The target was UPF0102 protein SAMN05216343_10914 from Oscillospiraceae.

Target sequence: MSARDLGNRGEAETANYLRRRGYTLLASQWRCRFGELDLVAQDPAGTLCFVEVKLRSGTEYGLPREFVGVRKQERLRAAAACYLSTHQLDSPCRFDVAEVYTDEKHSVVRLEYLENAFE

Starting minibinder sequence: MSLLERLKAAIKYIMEGYAAGEKEVGVEVLSFMKSLIEEGEIKKGTEAEKVWRRLLAIAKVKFPILARRYFPNQ

The two are predicted to dock like this:
């Protein structure tokens, strides 16, 4: 399975996780000149959630989380601002991280979802 | 320029400023937005109010600390 296929499965699993919790999925792999957003979703209260999906192997479970670096955060803020401008939205926003753990057969064995991972 | 045109230009300006850490852009835009409110130029229910609110949402995303200073209850 290619890295692209594995990433797409992680995003699909995260989208399913969010749908089960009442979120509306608005976009995936949304790009602008400033960067890319893995998933854009809206929670039941109307908050726009910009979700970064991180793939981890099952052997990484229990190890410290890999922090979203400052430069990545800056690119995500710029892309999120671009999303708001493009869609003419004034919604409150937050940045979330989904950690998706897979086994050697590329099955998702755990998903850990972190709301407000950074601002 | 009309008020609406000025607000739309401010959106373009804040979007085209350099990456995070360019506080001068945030201060200029948020100061402009604050002055419009203080001078009563943003009328409830108008298109200008809608664009002003969109600009605030963008500013909160790009400059969250500055936006909280200028608009702490929004």
């Amino acid at each position: 399975m290619s890295a692209r296929d594995l990433g797409n499965r992680g995003e699909a699993e995260t989208a399913n996780y969010l749908r089960r919790r009442g979120y509306t999925l608005l976009a995936s792999q949304w790009r602008c000149r400033f960067g890319e957003l893995d998933l854009v979703a809206q929670d039941p209260a109307g908050t726009l959630c910009f979700v970064e999906v991180k793939l981890r192997s099952g052997t990484e479970y229990g190890l410290p989380r890999e922090f979203v670096g400052v430069r990545k955060q800056e690119r995500l803020r710029a892309a999120a601002a671009c999303y708001l401008s493009t869609h003419q939205l004034d919604s409150p926003c937050r940045f979330d991280v989904a950690e998706v753990y897979t086994d050697e057969k590329h099955s998702v064995v755990r998903l850990e979802y972190l709301e407000n991972a950074f601002e | 320029m009309s008020l609406l045109e000025r607000l739309k230009a401010a959106i373009k300006y804040i979007m085209e400023g350099y990456a995070a850490g360019e506080k001068e852009v945030g201060v200029e835009v948020l100061s402009f937005m604050k002055s419009l409110i203080e001078e009563g130029e943003i009328k409830k229910g108008t298109e200008a109010e809608k664009v002003w609110r969109r600009l605030l949402a963008i500013a909160k995303v790009k400059f969250p600390i500055l936006a909280r200073r200028y608009f702490p209850n929004q």

All structures and effects described here were computed, and none rests on a binding measurement.

## Variant 1: A20K

A20K, in the binder's first helix, was predicted to diminish binding relative to the starting design. Ala20 had rested against target Glu74, whereas the lysine found no lasting partner despite its complementary charge. Binder Tyr18 gained a contact with target Ala78, apparently too little to compensate. The starting design remained the current lead.

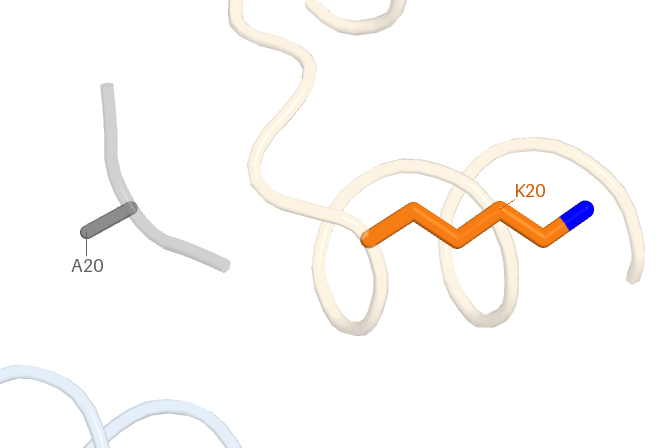
A20K with the old binder laid onto the new pose, the old side chain gray and the new one orange; target residues, blue in close-ups, are too distant to appear here. The close-ups each come from a single predicted structure, whose polar contacts are dashed; only those that persist from model to model count as bonds in the text.

## Variant 2: E16F

A large predicted loss of binding followed E16F, also in helix 1. Glu16 had formed a salt bridge with Arg33 in a target loop, and with phenylalanine the complex could not be modelled reliably. Removing the charge that paired with the arginine was a likely cause.

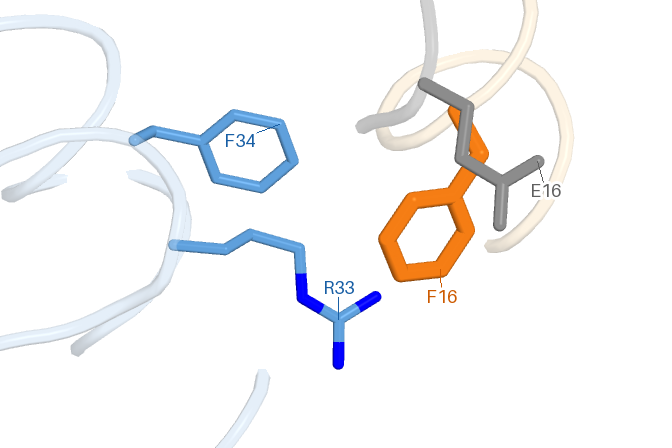
E16F beside target Arg33 and Phe34.

## Variant 3: R68N

In helix 4, R68N was predicted to diminish binding sharply. Arg68 had made a salt bridge with target Glu119, and the variant had no dependable placement on the target. Asparagine is shorter and neutral, so it probably could not replace that interaction.

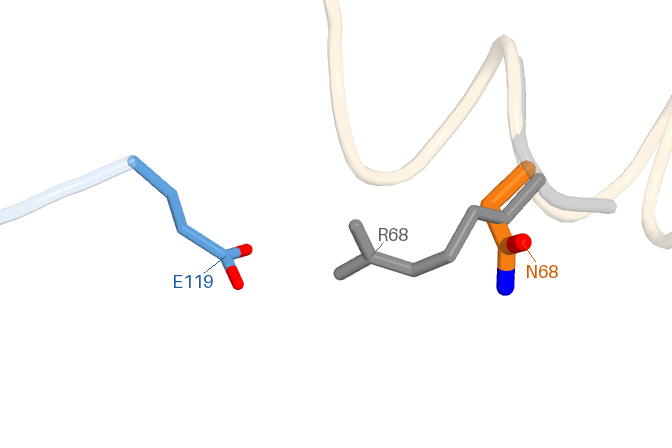
R68N with target Glu119.

## Variant 4: M15F

M15F greatly diminished predicted binding. Met15, in helix 1, had lain between Phe34 of a target loop and Ala81 and Cys82 of a target helix. No trustworthy bound structure emerged with phenylalanine, whose rigid ring may have been too bulky for this space.

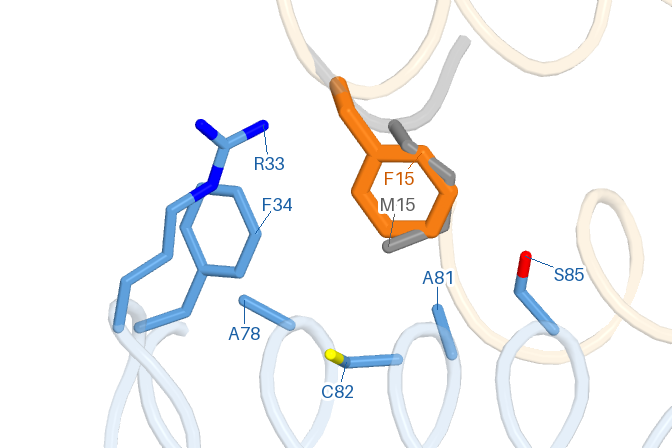
M15F among target Arg33, Phe34, Ala78, Ala81, Cys82 and Ser85.

## Variant 5: R54Q

The helix 3 substitution R54Q was predicted to diminish binding substantially. Arg54 had leaned on target Gln88, and glutamine kept that contact while adding a hydrogen bond to the same residue's backbone. These contacts did not explain the loss, although removing a positive charge may have mattered.

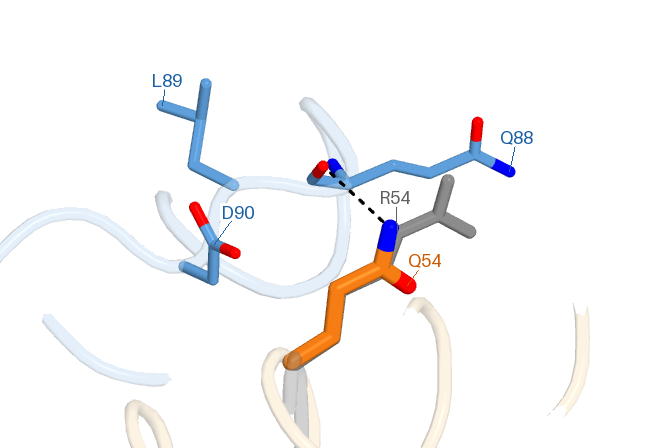
R54Q near target Gln88, Leu89 and Asp90.

## Variant 6: M15I

M15I was predicted to boost binding strongly, and this variant replaced the starting design as the current lead. Ile15 retained methionine's contacts with target Phe34 and Ala81 and exchanged Cys82 for Ser85. Binder Ile58 also gained a contact with target Ala81. Compact, branched isoleucine plausibly fitted this patch with less flexibility than methionine and less bulk than phenylalanine.

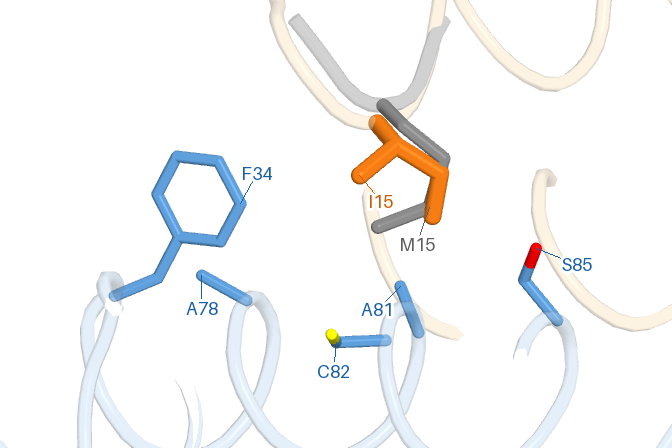
M15I among target Phe34, Ala78, Ala81, Cys82 and Ser85.

## Variant 7: A57N

Adding A57N in helix 3 markedly diminished predicted binding, and it was not kept. Like alanine, asparagine touched target Asp90, and it added hydrogen bonds to the backbone of Leu89 and Ser91 in that loop. However, the salt bridge between binder Glu16 and target Arg33 disappeared. Accommodating the larger residue may have shifted the binder at the expense of that pairing.

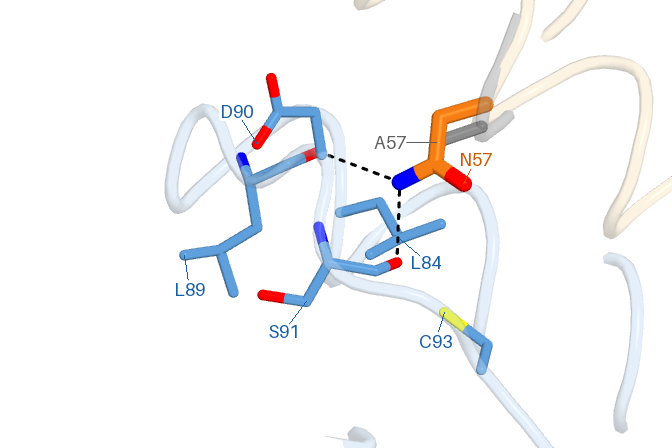
A57N with target Leu84, Leu89, Asp90, Ser91 and Cys93.

## Variant 8: E16D

E16D left predicted binding essentially unchanged. Aspartate preserved the salt bridge with target Arg33, suggesting, alongside the phenylalanine result, that negative charge mattered more here than exact length. The current lead retained Glu16.

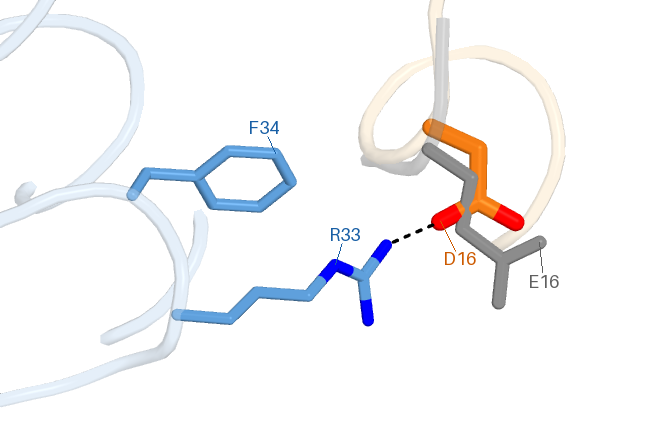
E16D beside target Arg33 and Phe34.

## Variant 9: S31K+I65K

Together, S31K+I65K were predicted to boost binding, and both entered the current lead. Position 31, in helix 2, had no persistent target contact before or after. In helix 4, Ile65 had also lacked one, while Lys65 just grazed target Glu119. Extra positive charge near that glutamate might have helped, but the sparse contacts explained little, and neither substitution could be credited alone.

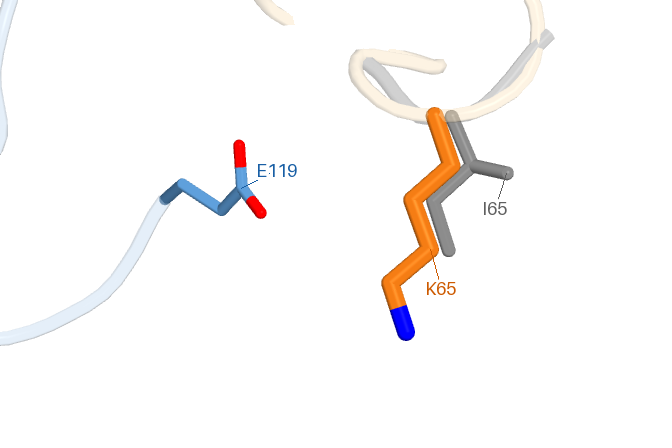
I65K with target Glu119.

## Variant 10: I58K

I58K was predicted to diminish binding severely and was set aside. Ile58, in helix 3, had covered Ala81, Leu84 and Ser85 on the target helix, and the lysine variant could not be placed with confidence. Burying a charge against this largely nonpolar surface was probably costly.

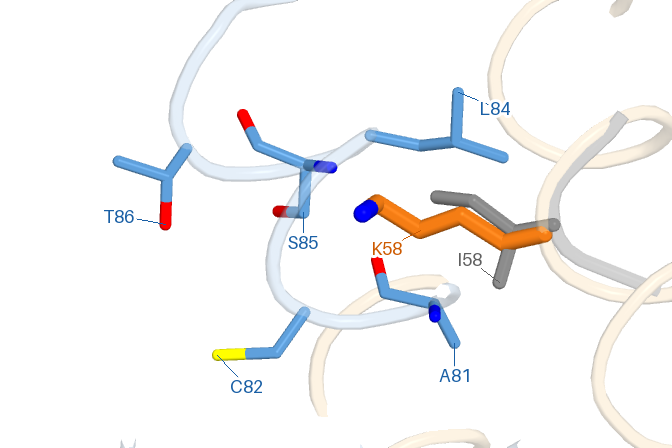
I58K laid onto the earlier design's pose, with target Ala81, Cys82, Leu84, Ser85 and Thr86.

## Variant 11: V61Y+P64R

Predicted binding fell steeply with V61Y+P64R, so neither was retained. Val61, in helix 3, had nestled among target Arg77, Ala80, Leu84, Cys93 and Phe95, while Pro64, in helix 4, had met target Glu119. The variant yielded no reliable complex. Tyrosine may have overfilled the valine's site, but its effect could not be separated from that of replacing proline.

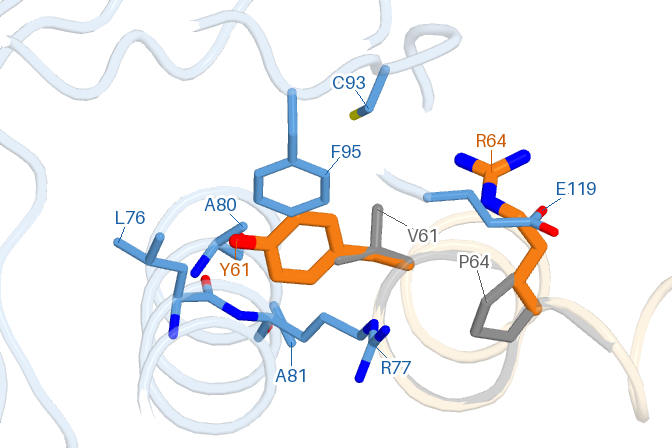
V61Y+P64R laid onto the earlier design's pose, with target Leu76, Arg77, Ala80, Ala81, Cys93, Phe95 and Glu119.

## Variant 12: K65N

K65N made no appreciable difference to predicted binding. Asparagine brushed target Glu119 as lightly as lysine had, which suggested that a positive charge was not required at position 65. The current lead kept Lys65.

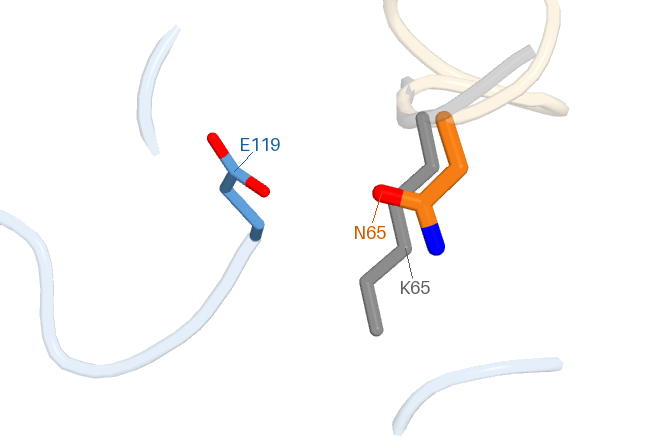
K65N with target Glu119.

## Variant 13: E16W+I58F

The pair E16W+I58F was predicted to diminish binding greatly and was not carried forward. Glu16 had packed against target Arg33 and formed a salt bridge with it, while Ile58 had contacted target Ala81, Leu84 and Ser85. With both aromatic residues present, the bound arrangement was uncertain. Lost charge pairing, crowding or both could have been responsible.

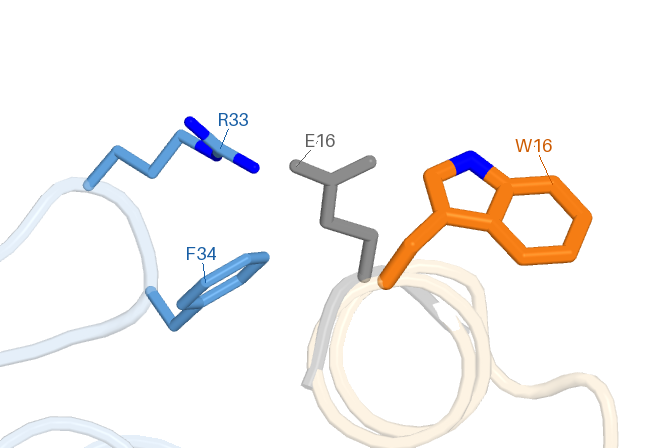
E16W laid onto the earlier design's pose, with target Arg33 and Phe34.

## Variant 14: A19Y+P64R

A19Y+P64R diminished predicted binding, leaving the current lead in place. Tyr19, in helix 1, reached target Phe34, where alanine had made no stable contact. Arg64 maintained proline's contact with target Glu119 and added a hydrogen bond to the backbone of target Cys93. These gains did not account for the decline. Tyrosine's bulk or the loss of proline's rigidity might have contributed, but neither was tested alone.

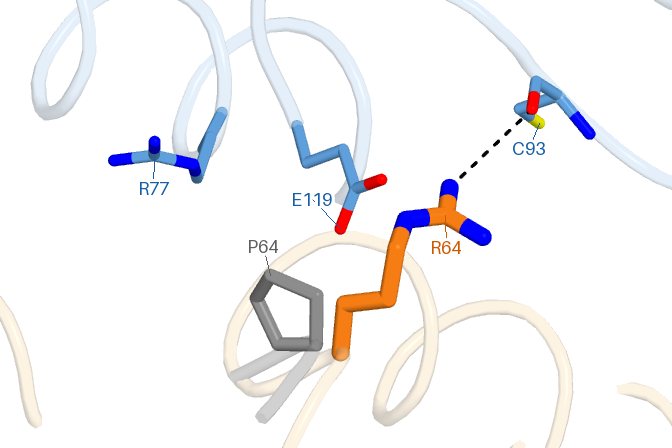
P64R with target Arg77, Cys93 and Glu119.

## Variant 15: I58F

On its own, I58F was predicted to diminish binding sharply, and Ile58 was retained. Isoleucine had fitted against target Ala81, Leu84 and Ser85, whereas phenylalanine gave no convincing bound model. Together with I58K, this suggested that the site needed a side chain both nonpolar and modest in size. It also meant that the E16W+I58F result revealed little about tryptophan itself.

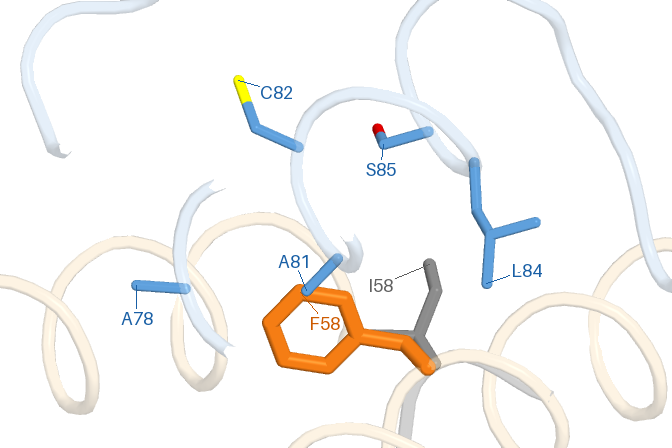
I58F laid onto the earlier design's pose, with target Ala78, Ala81, Cys82, Leu84 and Ser85.

## Variant 16: K62L

K62L, in helix 3, was predicted to boost binding and joined the current lead. Lys62 had only skimmed target Arg77 and Ala81, while leucine packed against both. Binder Tyr18 gained a contact with target Glu74 and a hydrogen bond to target Arg77, and binder Ile15 reached target Cys82. In exchange, binder Ile58 lost target Ala81, and binder Val61 lost target Ala80 and Leu84. Leucine probably suited the alanine and the arginine's hydrocarbon stem, while removing a like charge from beside that arginine.

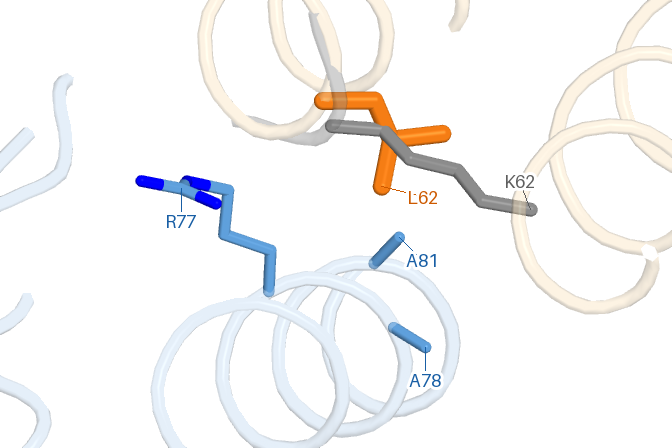
K62L with target Arg77, Ala78 and Ala81.

## The resulting design

The best design carried M15I+S31K+K62L+I65K and was predicted to bind far better than the starting design.

Final sequence: MSLLERLKAAIKYIIEGYAAGEKEVGVEVLKFMKSLIEEGEIKKGTEAEKVWRRLLAIAKVLFPKLARRYFPNQ

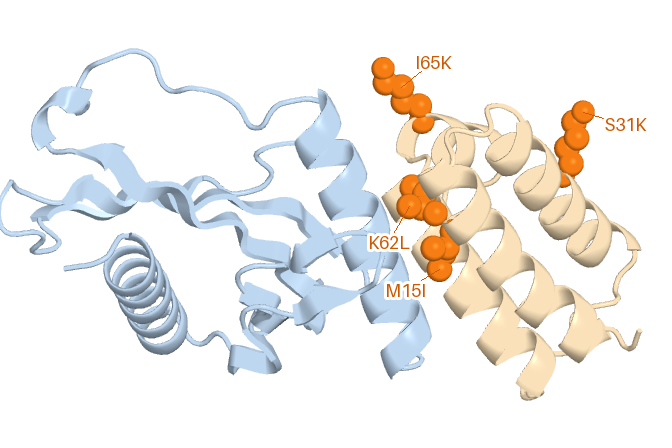
The whole final complex, with the target pale blue, the binder pale orange and side chains that differ from the start as orange spheres.

## What the target wants from a binder

The predictions favored compact aliphatic side chains at the center of the interface. Binder Ile15, Ile58 and Leu62 covered the target helix from Arg77 to Ser85, with Ile15 also meeting target Phe34. Binder Val61 reached target Cys93 and Phe95, and binder Tyr18 added packing and a hydrogen bond at target Arg77.

Around this center, they favored an acidic residue at binder position 16 for target Arg33, arginine at 68 for target Glu119, arginine at 54 beside target Gln88, and small alanine at 57 against target Asp90. Binder Arg53 also paired with that aspartate but was never varied. Lysines at binder positions 31 and 65 were favored jointly, although asparagine served about as well at 65.

The predictions disfavored phenylalanine at binder positions 15, 16 and 58, lysine at 20 and 58, and both combinations that replaced Pro64. Extra hydrogen bonds to the target backbone did not ensure improvement, as predicted binding fell in every variant that added them.